Miniprotein variants against the Oenococcus oeni head-tail connector protein

The target is the head-tail connector protein from Oenococcus oeni.

Target sequence: MADDSAVTPVAPVTPAIMQDYLKVEADESVLQDLITTSEIETQNAINSDIPLTVYRTYSVFNQAVKTLVDFLYFSRGDQSDQKVAYPLSYQFLLNNLRWKVLNDYII

Starting binder sequence: SRRELVKRTIKKFKGMIKELKKLLKALEEDPEALEKYIKEDRKFFEEIARKYAPGKSEKGQKKAFLEFTKKELRRQFKNFEELLEKLKEKLQ

Predicted complex (target, then binder):
């Protein structure tokens, strides 16, 4: 019986995690908005019919979200209607996640 | 429909593979492309350098970053090509 060999739960991305990751004391509501945006952006880039609760079970999803929040947080003054070229690190994470999720759920 | 979803996914994958091939070609042929990617993603460069080239010169760190990036692109090509073939089989 190896049913207690549970997969380690993936820690969710929270404003507190992002404050520590970014080394900033940003307003938690600002960070939460960026987290929500980043989760939805990542979901939509792969398959919006698969719920966020599923994506959050992949550690690479949380890594991608943190990377995108980092990018958006420090580029806030540049934005608005400009098309944003996401960093290479995010693109690699997104592609790894896309492969994992679609390989698990295409069937 | 499921068939339309599969077709749309195939089209997206082909576009992604094309962009990854362009990136790999730029990294292999254009030294300025490497500098551009390092500048645009400094934290990522430092993370890779720390993991694969600790204590090395800037030249050694850039070499490690280039090697990592090329290896990752090739791995992603292989993964997406395999998944693309599975999707094409679903259309037959």
């Amino acid at each position: 019986m190896a049913d207690d060999s549970a997969v380690t739960p993936v820690a969710p991305v929270t404003p507190a995690i992002m404050q520590d990751y970014l080394k900033v004391e940003a307003d938690e509501s600002v960070l939460q908005d960026l987290i929500t945006t980043s989760e939805i952006e990542t979901q939509n880039a792969i398959n919006s019919d698969i719920p966020l609760t599923v994506y959050r079970t992949y550690s690479v999803f949380n890594q991608a979200v943190k990377t995108l929040v980092d990018f958006l947080y420090f580029s806030r003054g540049d934005q608005s209607d400009q098309k944003v070229a996401y960093p290479l690190s995010y693109q690699f994470l997104l592609n790894n996640l896309r492969w994992k999720v679609l390989n698990d759920y295409i069937i | 429909s499921r068939r339309e979803l599969v077709k749309r996914t195939i089209k997206k994958f082909k576009g992604m593979i094309k962009e990854l091939k362009k990136l790999l070609k730029a990294l292999e042929e254009d030294p300025e492309a490497l500098e551009k990617y390092i500048k645009e993603d400094r934290k990522f460069f430092e993370e890779i350098a720390r993991k694969y080239a600790p204590g090395k010169s800037e030249k050694g760190q850039k070499k490690a970053f280039l090697e990592f990036t090329k290896k990752e692109l090739r791995r992603q090509f292989k993964n997406f090509e395999e998944l693309l073939e599975k999707l094409k089989e679903k259309l037959q």

All structures and binding effects described here are computed predictions, not measurements.

Arg75Lys, in binder helix 4, leaves predicted binding essentially unchanged. Arginine hydrogen-bonds to target Asn96, whereas the shorter lysine finds no lasting partner. The bond from binder Arg2 to the backbone of target Ile106 also disappears, so neither seems essential here. The starting sequence remains the working design.

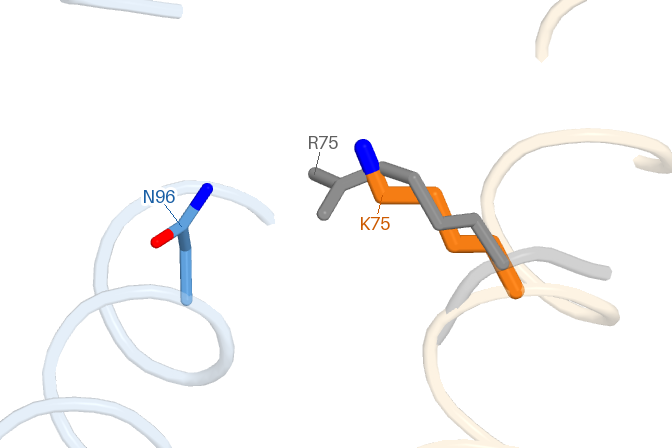
Arg75Lys beside target Asn96, with the old side chain in gray, the new one in orange and the target in blue. Each close-up shows one of several predicted models, with close polar atoms joined by dashes; the text goes by what most predictions agree on, which may be fewer bonds.

Met16Trp, in helix 1, is predicted to boost binding and is carried forward. Methionine rests against target Arg98, while tryptophan reaches Ile46 and Leu102 as well. Its broad ring probably covers more of this partly nonpolar surface. Elsewhere, binder Arg2 settles against target Ile106, and binder Glu19 forms a salt bridge with target Arg98.

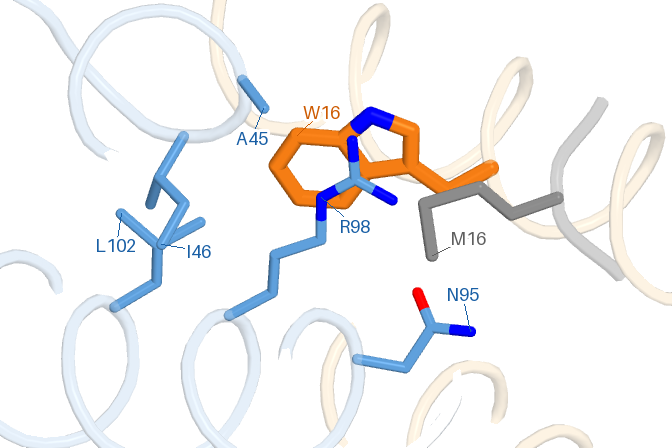
Met16Trp with target Ala45, Ile46, Asn95, Arg98 and Leu102.

With Tyr37Leu, in helix 2, the modelled interface improves, and the mutation joins Trp16 in the working design. Both side chains contact target Leu88, but now binder Phe44 also reaches that residue and binder Phe68 meets target Phe92. The smaller leucine may let these hydrophobic groups fit together more closely. The gain comes despite losing the recently acquired Arg2 packing and Glu19 salt bridge.

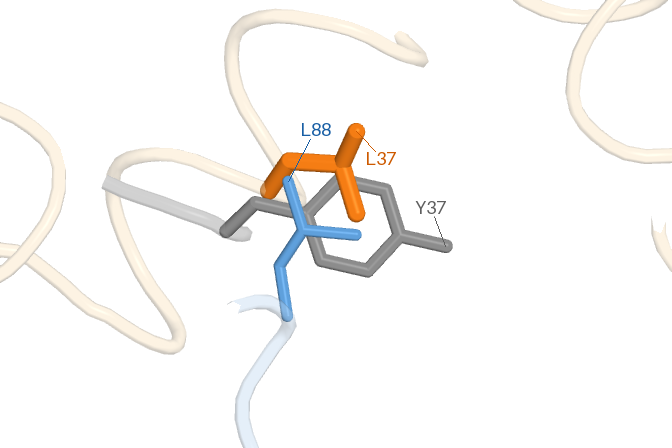
Tyr37Leu next to target Leu88.

Phe77Ile, in helix 4, ranks about level with the working design and is not adopted. Neither residue engages the target consistently, which may explain the tolerance. Binder Thr69 loses its contact with target Leu88 at no evident cost.

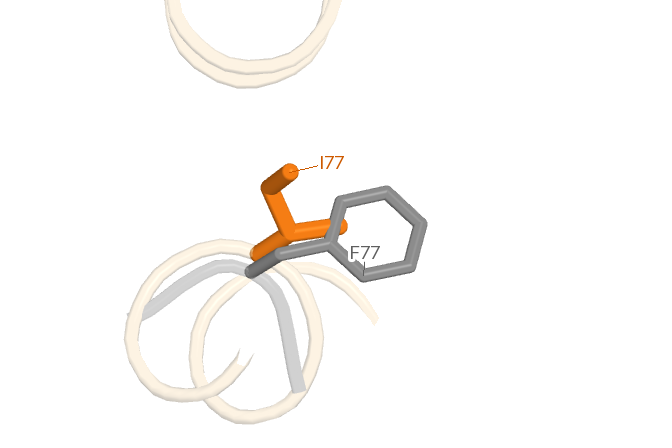
Phe77Ile, with no target residue near enough to be drawn.

Leu20Ile, in helix 1, makes little difference to predicted binding, so leucine stays. Both isomers only graze target Asn95. A salt bridge appears between binder Arg8 and target Asp49 but brings no clear benefit.

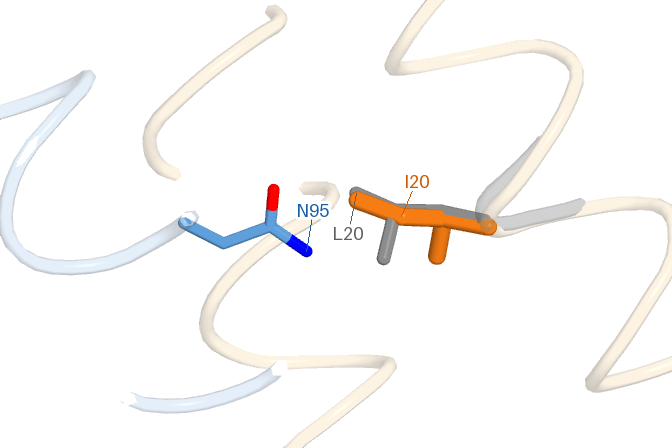
Leu20Ile near target Asn95.

Thr69Tyr, in helix 4, reduces predicted binding and is set aside. Threonine sits against target Leu88, which the much larger tyrosine hardly touches. Although binder Asp41 gains packing against that leucine, binder Phe68 and Leu73 lose target Phe92, and binder Phe80 loses target Arg98. The ring probably takes more room than the site offers, disturbing its neighbours.

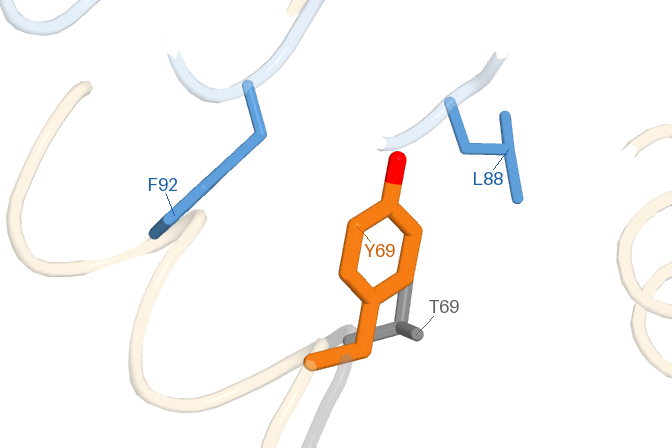
Thr69Tyr with target Leu88 and Phe92.

After Leu83Ile, in helix 4, predicted binding is about the same, and the working design keeps leucine. Either side chain lies against target Trp99, Asn103 and Ile107, suggesting that this patch accepts an aliphatic residue of this size with either branching pattern.

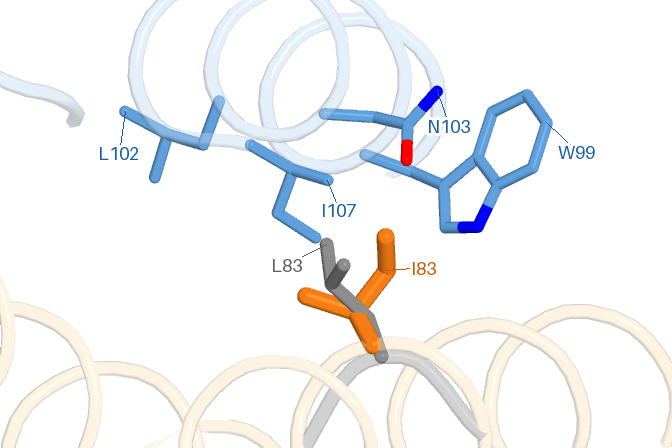
Leu83Ile among target Trp99, Leu102, Asn103 and Ile107.

The Glu72Tyr variant, altered in helix 4, ranks lower and is dropped. Tyrosine leans on target Phe92 just as glutamate does, so the aromatic ring finds no new partner. Binder Leu83 gains target Leu102, while binder Arg75 loses its hydrogen bond to target Asn96. That bond appeared dispensable in Arg75Lys, so the contacts do not readily explain the decline.

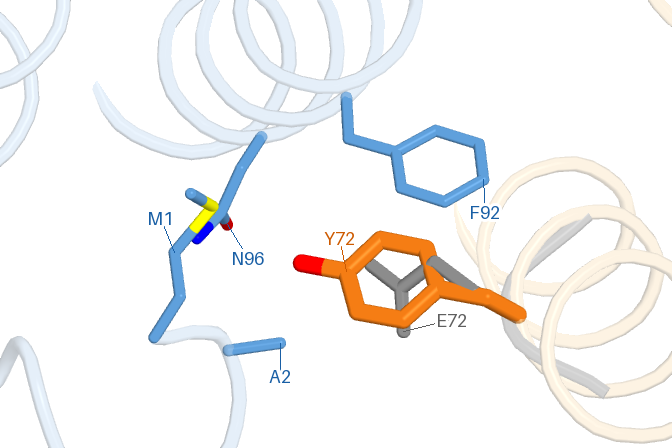
Glu72Tyr with target Met1, Ala2, Phe92 and Asn96.

Lys90Val, near the end of helix 4, has no appreciable effect on predicted binding and is not retained. The long lysine reaches target Ile107, whereas valine makes no persistent contact. Binder Leu83 meanwhile picks up target Leu102. The lysine contact may be minor, or the two changes may offset each other.

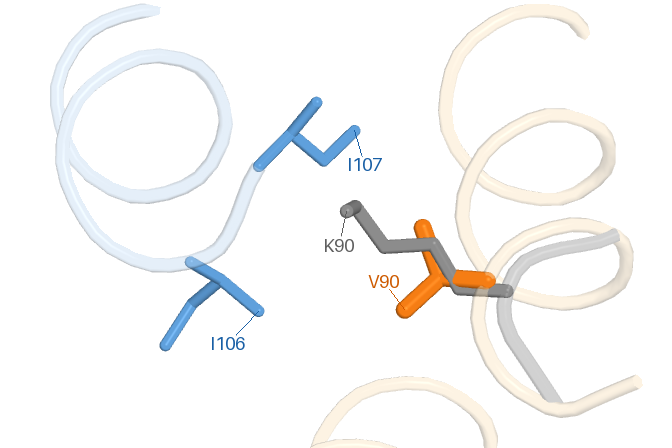
Lys90Val near target Ile106 and Ile107.

Lys12His, in helix 1, is predicted to diminish binding, and lysine is kept. The lysine hydrogen bond to the backbone of target Ile46 gives way to histidine bonds with target Asn95 and Arg98, plus packing against Arg98. Binder Trp16 trades target Arg98 and Leu102 for Gln91, and binder Arg2 loses its bond to target Ile106. Gains between binder Glu72 and target Asn96, and between binder Leu83 and target Leu102, do not compensate. Histidine plausibly makes its new contacts at the expense of a better arrangement around the tryptophan.

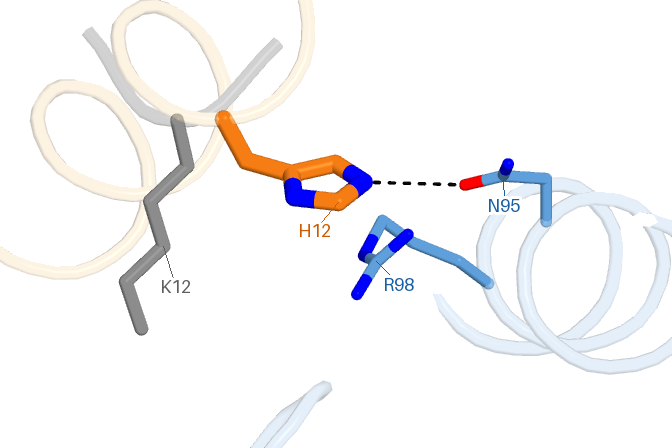
Lys12His with target Asn95 and Arg98, the old binder superimposed on the new pose.

With Leu73Met, in helix 4, the modelled interface deteriorates, so the mutation is not taken up. Methionine preserves leucine's contact with target Phe92, but the binder shifts its position. Binder Leu5, Thr9 and Lys12 now meet target Asn47, Leu102 and Arg98, respectively. Lys12 gives up its bond to target Ile46, and binder Trp16 leaves target Arg98 and Leu102. The longer side chain may alter how the bundle seats, with the cost falling on helix 1.

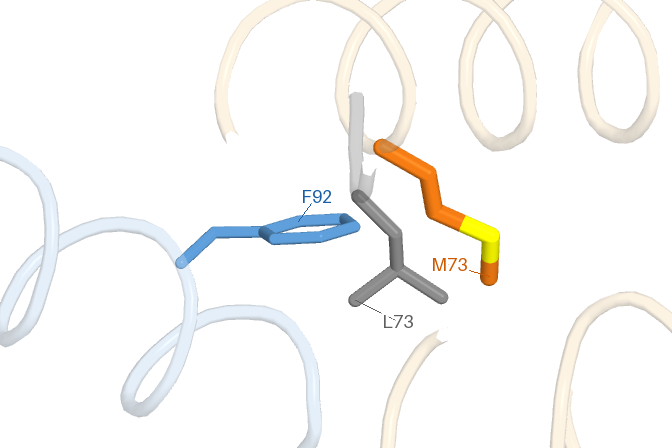
Leu73Met beside target Phe92.

Arg75Lys, now made alongside Trp16 and Leu37, again leaves predicted binding about where it was, and arginine stays. Lysine fails to keep the hydrogen bond to target Asn96, and neighbouring binder Gln76 loses its bond to the same residue. Bonding to Asn96 thus appears to contribute little.

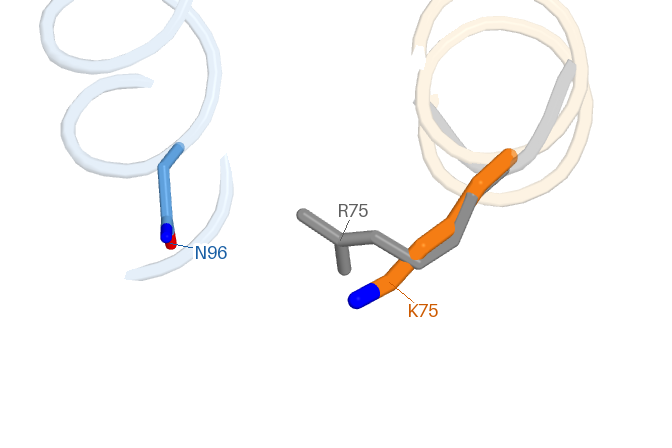
Arg75Lys next to target Asn96.

Phe44Arg, in helix 3, makes predicted binding far weaker and is rejected. Phenylalanine nestles against target Leu88, Ser89 and Phe92, while arginine merely brushes Phe92. Binder Phe68, Gln76 and Asn79 also lose interactions with target Phe92, Asn96 and Trp99, respectively. A flexible, charged side chain is probably a poor substitute for an aromatic ring on this largely hydrophobic patch.

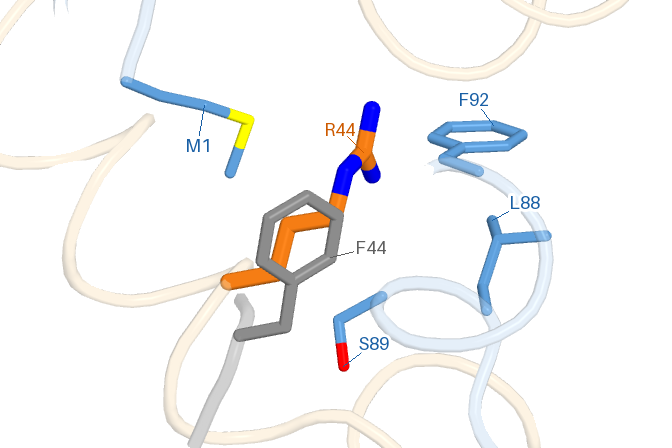
Phe44Arg with target Met1, Leu88, Ser89 and Phe92.

Trp16Phe, in helix 1, ranks lower, so tryptophan remains. Phenylalanine keeps the contact with target Arg98 but not with Leu102. Along the same helix, binder Arg2 and Leu5 release target Ile106, and binder Lys12 loses its bond to target Ile46. Together with the methionine comparison, this suggests that the site favors tryptophan's size and shape, and that aromatic character alone is insufficient.

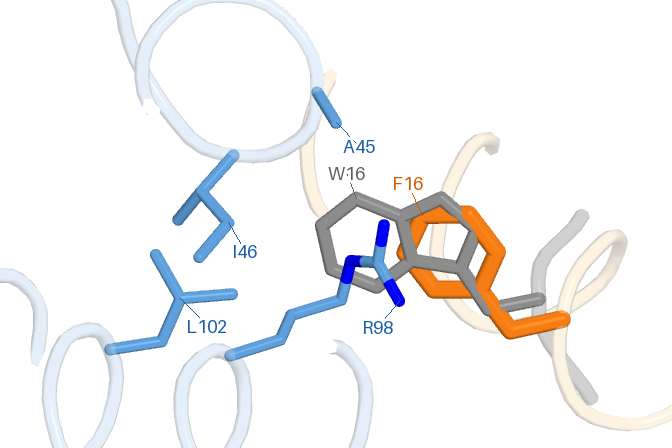
Trp16Phe with target Ala45, Ile46, Arg98 and Leu102.

For Thr69Glu, in helix 4, predicted binding is sharply reduced, and threonine is retained. The side chain's contact moves from target Leu88 to Phe92. Target Leu102 loses binder Trp16 while gaining binder Leu83, and binder Arg75 and Gln76 stop bonding to target Asn96. Burying a carboxylate beside nonpolar residues is likely costly. Since tyrosine also fares poorly here, the position seems to suit a small, uncharged residue.

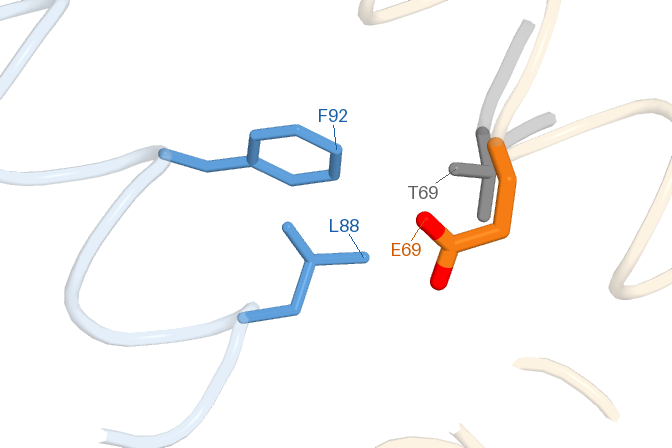
Thr69Glu with target Leu88 and Phe92.

Leu73Thr, in helix 4, yields no clear change in predicted binding and is not carried forward. Threonine only skims target Phe92, where leucine makes fuller contact. That packing therefore seems dispensable, and the position appears to tolerate a shorter side chain more readily than the longer methionine.

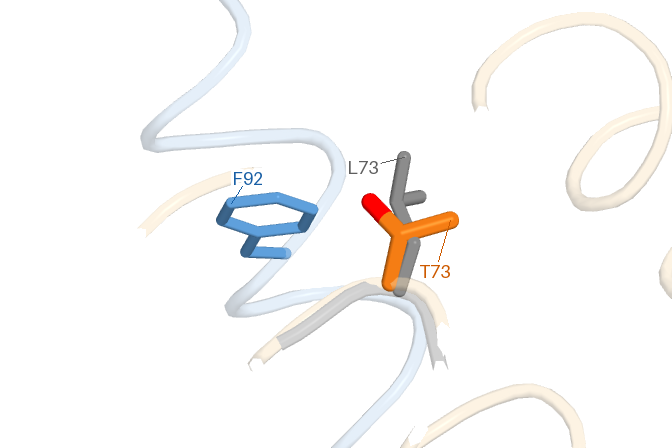
Leu73Thr beside target Phe92.

The best design overall carries Met16Trp and Tyr37Leu. It ranks far higher than the starting sequence, and its interface is predicted with confidence.

Final binder sequence: SRRELVKRTIKKFKGWIKELKKLLKALEEDPEALEKLIKEDRKFFEEIARKYAPGKSEKGQKKAFLEFTKKELRRQFKNFEELLEKLKEKLQ

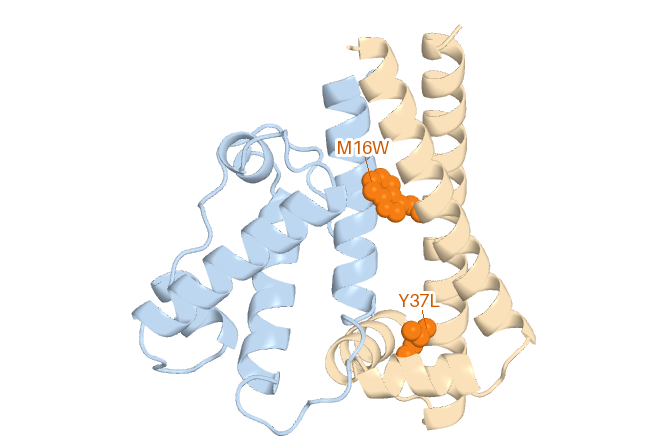
The whole final complex, with the target in pale blue, the binder in pale orange and the side chains that differ from the start as orange spheres.

The predictions favor a binder that covers the target's helical surface from Leu88 to Ile106. Around target Leu88 and Phe92, they prefer closely fitted, uncharged side chains: phenylalanine at binder position 44, leucine over tyrosine at 37, and a small residue such as threonine at 69. Around target Arg98 and Leu102, they prefer tryptophan at binder position 16, with lysine at 12 reaching the backbone of target Ile46. Leucine and isoleucine serve about equally at binder position 83, against target Trp99, Asn103 and Ile107.

Other modelled contacts come from positions that are never varied, so their importance is untested. Binder Asp41 hydrogen-bonds to the backbone of target Leu88 and Ser89, binder Lys43 pairs with target Asp70, and binder Gln76, Asn79 and Phe80 line the stretch from target Phe92 to Trp99.

The predictions argue most strongly against the charged replacements at binder positions 44 and 69. They also disfavor tyrosine at 69 or 72, smaller residues at 16, and mutations such as Lys12His and Leu73Met that draw Trp16 away from its partners. An added hydrogen bond or salt bridge does not by itself improve predicted binding, and preserving the packing around binder Trp16 and Phe44 appears to matter more.